# Mutating a nanobody against a Streptomyces toxin-antitoxin protein

This site poses a mixed chemical problem: its mostly helical surface sets aliphatic side chains, a tryptophan and a histidine among glutamines and charges of both signs. A binder has to cover nonpolar surface without stranding the polar groups beside it. The target is the cytotoxic translational repressor of a toxin-antitoxin stability system from Streptomyces jumonjinensis, and the binder is a nanobody (VHH).

Target sequence: MTWRVIIPTDFQQRIWDLPPGPRSALHDFVAERLRIDPHAATSPYGQDPGGPVQVRTAAVGPLITAWIVSAKSGDITLVELVHAG

Starting nanobody: QVQLQESGGGLVQPGGSLRLSCAASGRTFSDDWMSWFRQAPGKEREFVATADWDGVFLFYADSVQGRFTVSRDNAKNTVYLQMNSLKPEDTAVYYCAIETDDSSGRRYYYWGQGTQVTVSS

Backbone model:
Amino acid sequence: MTWRVIIPTDFQQRIWDLPPGPRSALHDFVAERLRIDPHAATSPYGQDPGGPVQVRTAAVGPLITAWIVSAKSGDITLVELVHAG
Amino acid sequence: QVQLQESGGGLVQPGGSLRLSCAASGRTFSDDWMSWFRQAPGKEREFVATADWDGVFLFYADSVQGRFTVSRDNAKNTVYLQMNSLKPEDTAVYYCAIETDDSSGRRYYYWGQGTQVTVSS
């Protein structure tokens, strides 16, 4: 089962402009955890009862991220990126 | 002496396809992003696509999303751009670029010489 991680265009530039440390941390998170097992890599947002399409969150070093995880399509889409600091 | 050599440009009809290649030499770039930019006459150079060192992040400009595919072969130190469904608006000189950091963490770019892509009836 292979998940596809989708980074919308407006987030692509923001990731590319991150300092090297946080950028590498996000890369490693996506490569080693998120696309392997997104439900283990993230936490549910709010009181979502679970379903085929969920909003999930993860802290990645200094980054706060949110993702739409769709078991229907196998897609994981970045929908929030905040560089806390 | 880092060198980037693009190839694969040419004349193609609208709706056609081309595959660009950019071979890097002089060192390995296993920690660096390899990118494609383009510049049409009278316009500023614009971002087209980029791939990080292991292809986990593949980023595209809105204007080419779904039509172009960037990929890498790190064993050959080469980045590719597969261009499908070409439009006259894609006519430009396409440049390969590699983003790397210097010893102080500043970003630095190597640029190729460019290859012409012309989409015309």
């Amino acid at each position: 089962m292979t998940w596809r991680v989708i980074i919308p265009t407006d987030f692509q530039q923001r990731i590319w402009d991150l300092p090297p440390g946080p950028r590498s941390a996000l890369h490693d998170f996506v490569a080693e955890r998120l696309r392997i097992d997104p439900h283990a890599a993230t936490s549910p947002y709010g009181q979502d009862p679970g379903g085929p399409v969920q909003v999930r969150t993860a802290a990645v070093g200094p980054l706060i991220t949110a993702w739409i995880v769709s078991a229907k399509s196998g897609d994981i889409t970045l929908v929030e990126l905040v560089h806390a600091g | 002496q880092v060198q980037l050599q693009e190839s694969g440009g040419g004349l193609v009809q609208p709706g056609g396809s081309l595959r660009l290649s950019c071979a890097a030499s002089g060192r390995t770039f296993s920690d660096d992003w390899m990118s494609w930019f383009r510049q049409a006459p009278g316009k500023e150079r614009e971002f087209v696509a980029t791939a990080d060192w292991d292809g986990v992040f593949l980023f595209y400009a809105d204007s080419v999303q779904g039509r172009f595919t960037v990929s890498r072969d790190n064993a050959k130190n080469t980045v590719y751009l597969q261009m499908n469904s070409l439009k006259p608006e894609d006519t430009a000189v396409y440049y390969c670029a590699i983003e790397t950091d210097d010893s102080s963490g500043r970003r630095y770019y190597y640029w190729g010489q460019g290859t012409q892509v012309t989409v015309s009836s």

All structures and outcomes here are computed, and none of these nanobodies has been made or assayed. Numbering runs sequentially along each chain and follows no antibody scheme. Each mutant is built on the baseline, the best design so far, and compared with it.

## 1. W53->D and F59->V

Mutating CDR2 with W53->D and F59->V gives a poorer predicted binder. In the baseline, W53 rests against target H27, and F59 covers target I7, Q12 and I15. The mutant has no reliable pose to inspect. Loss of aromatic surface is a plausible cause, though the effects of the two mutations cannot be separated.

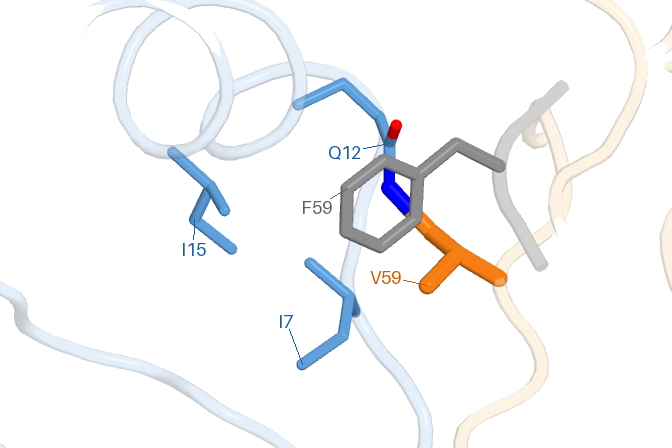
F59->V beside target I7, Q12 and I15, with the old side chain in gray, the new one in orange and target residues in blue. Dashes in these pictures mark polar contacts in a single prediction; the discussion ignores those that don't recur across predictions.

## 2. W53->I and R107->T

The pair W53->I and R107->T is disfavored by the calculation. Baseline R107, in CDR3, hydrogen bonds to the backbone of target W16 and L18, despite lying near the like charge of target R23. Threonine is probably too short to reach that backbone, and isoleucine removes the ring that meets target H27. Both explanations are tentative, since the mutant's placement is uncertain.

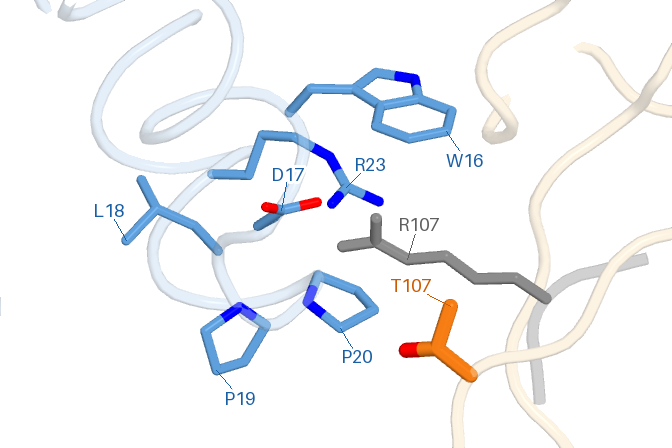
R107->T with target W16 through P20 and R23.

## 3. D54->E and D101->Y

With D54->E in CDR2 and D101->Y in CDR3, predicted binding is about unchanged, and the baseline stays. E54 still touches target H27 but lacks the hydrogen bond that aspartate makes to it. Y101 lies against target P20, as D101 does, while binder E99 loses contact with target W16. The mutations may each be harmless here, or their effects may cancel.

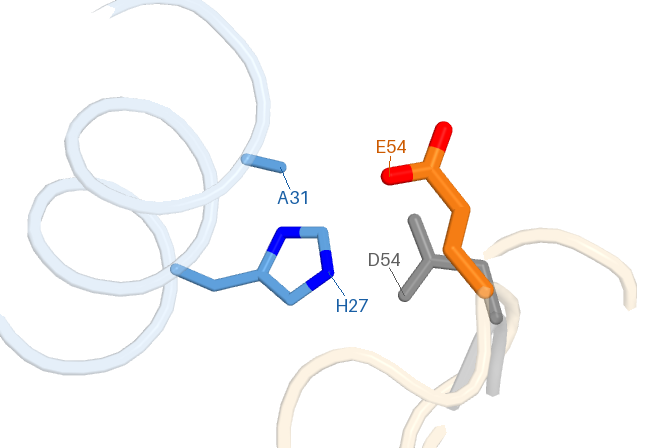
D54->E near target H27 and A31.

## 4. F59->S

The single mutant F59->S is predicted to bind more weakly. A small hydroxyl side chain replaces the ring that spans target I7, Q12 and I15, and no dependable pose emerges. This time the loss belongs to position 59 alone, suggesting that the target's isoleucines need a sizeable nonpolar partner.

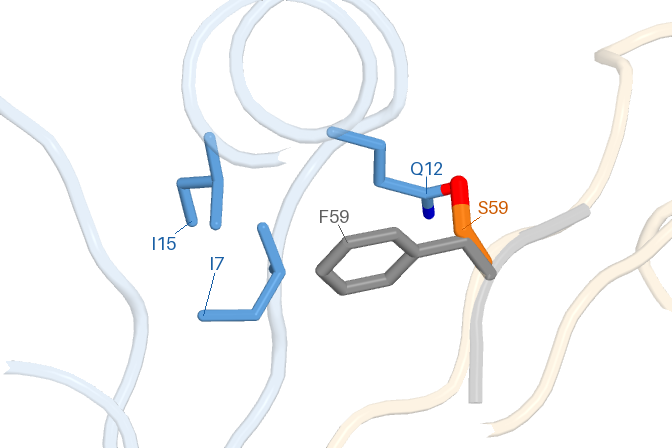
F59->S laid onto the baseline pose, with target I7, Q12 and I15.

## 5. F57->L and Y109->F

Together, F57->L and Y109->F come out behind in the prediction. Baseline F57, in CDR2, sits in a largely hydrophobic patch formed by target I7, I15, L26, H27 and V30, whereas Y109 in CDR3 only grazes target W16. Leucine may fill the patch less well, but the mutant cannot be placed with confidence, and the missing tyrosine hydroxyl could also matter.

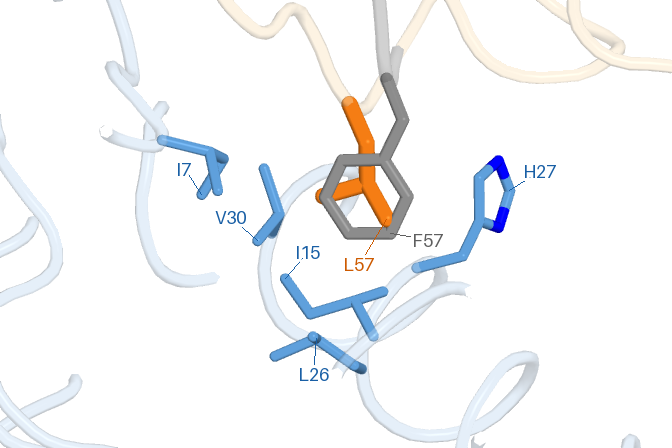
F57->L among target I7, I15, L26, H27 and V30.

## 6. E99->R

The CDR3 charge reversal E99->R is predicted to bind more tightly and becomes the baseline. E99 lies against target W16 and forms a salt bridge with target R23. R99 keeps the W16 contact and adds a hydrogen bond to that residue's backbone, although it brings positive charge close to R23.

Nearby, binder D101 takes over the salt bridge to R23, and binder R107 gains a hydrogen bond to the backbone of target D17. The new bonds apparently outweigh the repulsion, so a salt bridge may be expendable when a neighbor can replace it.

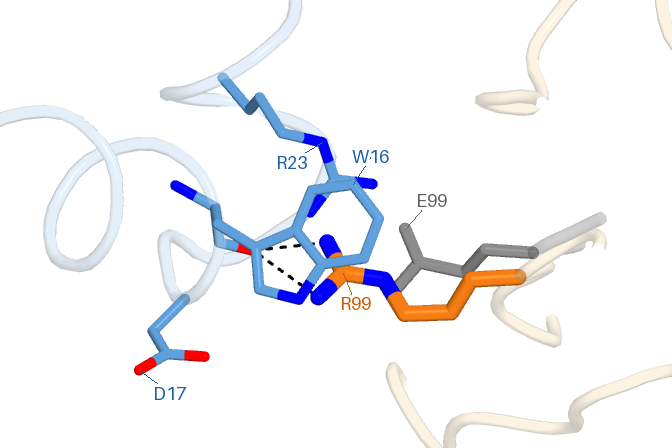
E99->R with target W16, D17 and R23.

## 7. F57->W and R107->N

A mutant carrying F57->W and R107->N is expected to be a weaker binder. Baseline R107 now engages target D17 through packing, a salt bridge and a backbone hydrogen bond, and asparagine has neither its charge nor its reach. Tryptophan, meanwhile, may fit awkwardly where F57 meets the patch around target L26. Without a trustworthy pose, neither mutation can be singled out.

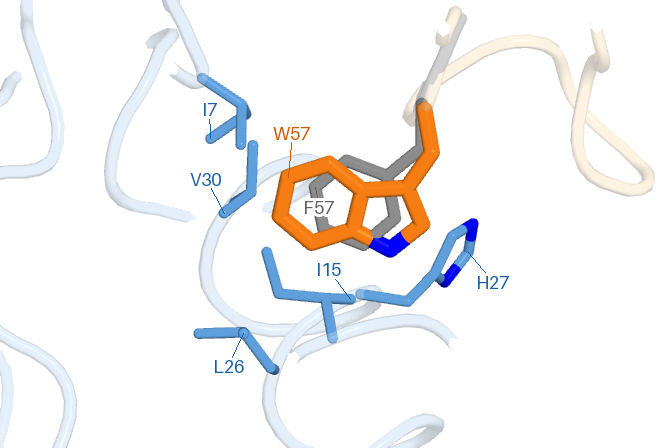
F57->W with target I7, I15, L26, H27 and V30.

## 8. W53->H and R107->K

The calculation favors W53->H with R107->K, and both are carried forward. H53 rests on target H27, as the tryptophan does. K107 stays against target D17 but makes neither the salt bridge nor the backbone hydrogen bond, so the contacts do not explain the gain. Unlike the earlier mutations at these positions, this pair preserves a ring at 53 and a positive charge at 107, which may be why it is tolerated.

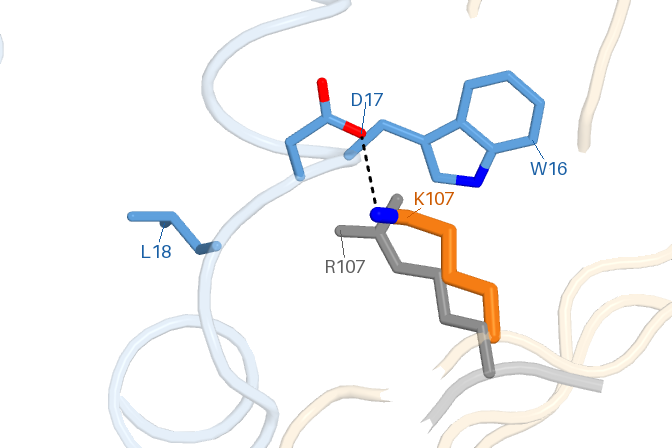
R107->K beside target W16, D17 and L18.

## 9. S35->F and F59->I

Combining S35->F with F59->I yields a far poorer predicted binder. Baseline S35, in CDR1, only brushes target W16, and there may be no room for a phenyl ring there. Isoleucine keeps position 59 hydrophobic but lacks the flat face that meets target I7, Q12 and I15. The mutant finds no convincing pose, and either mutation could be responsible.

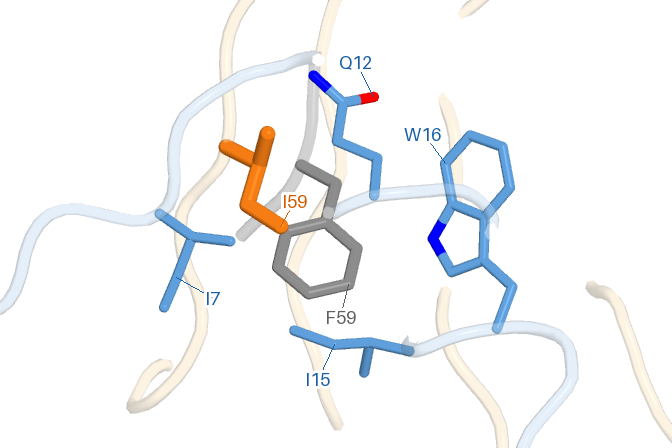
F59->I near target I7, Q12, I15 and W16.

## 10. D54->E

On its own, D54->E comes out far behind in the prediction. Glutamate retains both the packing and the hydrogen bond to target H27, but neighboring binder H53 loses its contact with that histidine. The extra methylene may disturb how the loop gathers around H27. Mutant 3 carries the same mutation with no net cost, but it has tryptophan at 53 and a different CDR3, so the effect seems to depend on context.

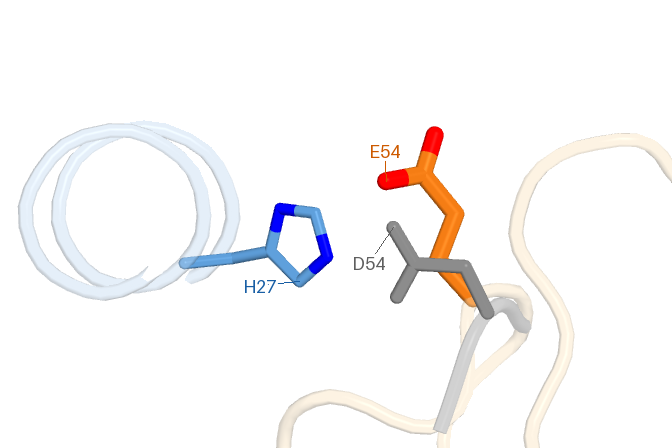
D54->E next to target H27.

## 11. R99->D and D101->N

With R99->D and D101->N, the nanobody is predicted to bind much more weakly. Aspartate cannot donate the hydrogen bond that R99 gives to the backbone of target W16, and it offers less surface to that residue. Neutral asparagine cannot keep the salt bridge from D101 to target R23. These losses are inferred from chemistry, as the modelled complex is unreliable.

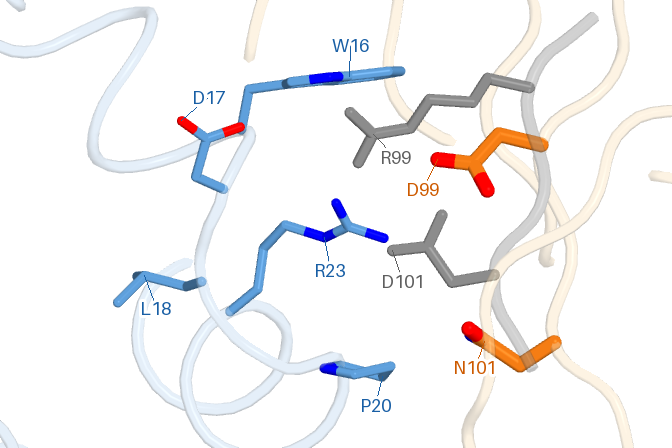
R99->D and D101->N with target W16, D17, L18, P20 and R23.

## 12. D101->E and S103->R

With D101->E and S103->R, the nanobody is a better predicted binder, and both mutations enter the baseline. E101 keeps the salt bridge to target R23 and also reaches target P20. Position 103, also in CDR3, makes no lasting target contact as either serine or arginine.

Packing changes elsewhere too. Binder W33 gains target I15, and framework F47 trades target W16 for T9 and Q12, while binder T50 leaves target W16 and binder F59 leaves target I15. The longer acid might allow this rearrangement, but an indirect contribution from R103 remains possible.

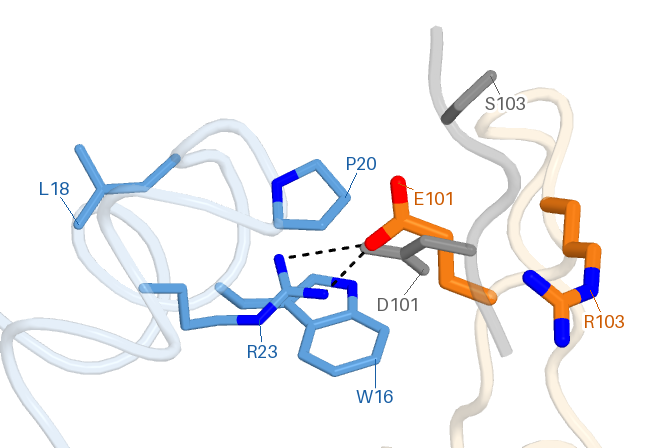
D101->E and S103->R with target W16, L18, P20 and R23.

## 13. T50->D and E101->P

T50->D paired with E101->P is strongly disfavored by the calculation. In CDR2, D50 preserves the threonine's hydrogen bond to target Q12 but not its packing. P101 touches target R23, giving up the salt bridge and the contact with target P20. Binder F47 also loses target T9, and binder R99 loses a hydrogen bond to target Q12.

Binder K107 is no longer near the like charge of R23, but any relief is evidently too small. The lost ion pair, a loop constrained by proline and a partly buried carboxylate at 50 are all possible causes.

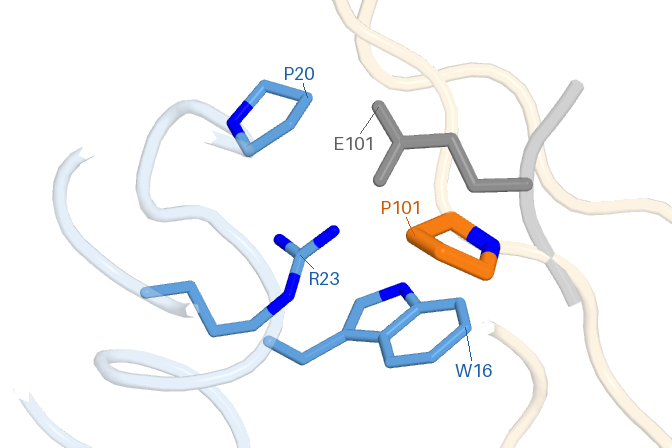
E101->P beside target W16, P20 and R23.

## 14. V56->F and Y109->F

V56->F and Y109->F together are expected to make a much weaker binder. In CDR2, F56 keeps the valine's contacts with target H27, V30 and A31 and extends to R35. F109 lies against target W16 but cannot form the tyrosine's hydrogen bond to it.

The pose moves: binder F47 and T50 return to target W16 and binder F59 to target I15, while the W33 and F47 contacts gained in mutant 12 disappear. Bulk at 56 or the missing hydroxyl could drive the shift. A side chain that touches more of the target does not necessarily improve the whole interface.

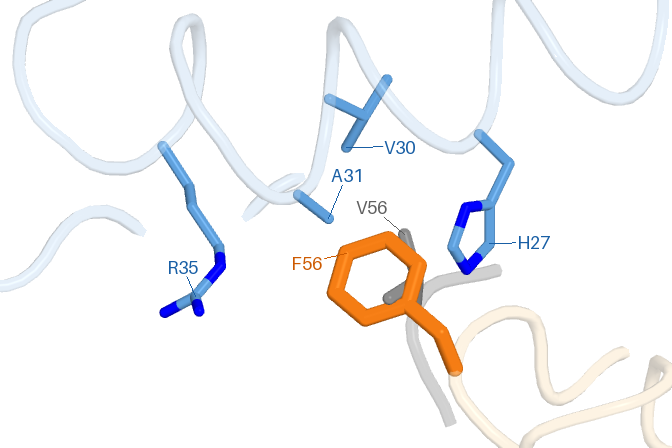
V56->F with target H27, V30, A31 and R35.

## 15. F57->W

Alone, F57->W is predicted to bind far more weakly. Tryptophan meets the same target residues as phenylalanine: I7, I15, L26, H27 and V30. The differences lie further away. Target T9 loses its packing with binder F47 and its backbone hydrogen bond with framework Y60, and target Q12 loses its hydrogen bond with binder T50.

New hydrogen bonds from binder R99 and Y109 to target Q13, and a contact between binder K107 and target D17, do not compensate. The larger ring probably fits only by unsettling the rest of the interface.

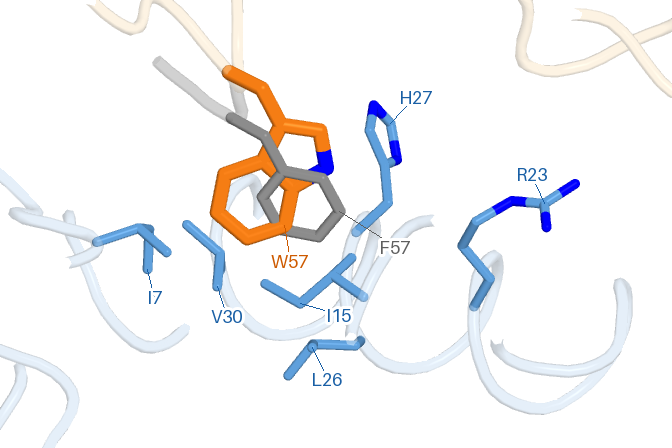
F57->W among target I7, I15, R23, L26, H27 and V30.

## 16. S35->G and D52->E

The mutant with S35->G and D52->E falls far behind in the prediction. Glycine gives up the serine's faint contact with target Q12, while E52 in CDR2 settles against target H27, which aspartate only skims. The nanobody shifts, with the same exchange of contacts at W33, F47, T50 and F59 as in mutant 14. Crowding near H27 or added flexibility at 35 might be the cause.

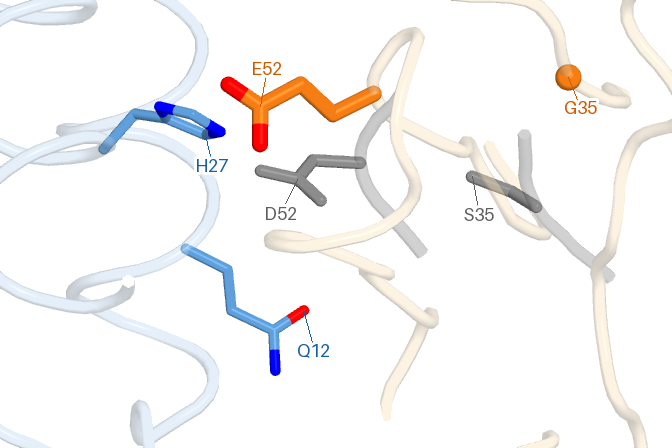
D52->E and S35->G with target Q12 and H27.

## The final design

The best design is mutant 12, which carries W53->H, E99->R, D101->E, S103->R and R107->K. It is a far better predicted binder than the starting nanobody, though its modelled interface is only moderately confident.

Final nanobody: QVQLQESGGGLVQPGGSLRLSCAASGRTFSDDWMSWFRQAPGKEREFVATADHDGVFLFYADSVQGRFTVSRDNAKNTVYLQMNSLKPEDTAVYYCAIRTEDRSGRKYYYWGQGTQVTVSS

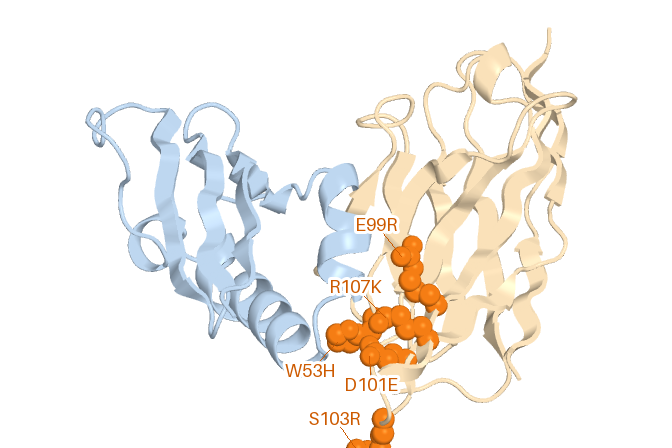
The whole final complex, with the target in pale blue, the binder in pale orange and side chains that differ from the start as orange spheres.

## What this target wants from a binder

The predictions favor a nonpolar CDR2 core of closely matched size. Phenylalanine at 57 covers the patch around target I7, I15, L26 and V30, flanked by valine at 56 and phenylalanine at 59. Around target H27, the preferred arrangement is histidine at 53 with short aspartates at 52 and 54. Binder W33, F47, T50 and Y60 engage the stretch from target T9 to W16, though no mutant probes them individually.

In CDR3, the calculation prefers arginine at 99, which in the final model lies against target W16 and hydrogen bonds to Q12, together with an acid at 101 to pair with target R23. Lysine at 107 and the hydrogen-bonding tyrosine at 109 also meet W16, although support for positions 101, 107 and 109 comes only from paired mutations.

The clearest things to avoid are tryptophan at 57, serine at 59 and, in a design with H53, glutamate at 54, each disfavored as a single mutation. Paired mutations also argue, less directly, against bulk at 35 or 56, an acid at 50, proline at 101 and short neutral side chains at 107.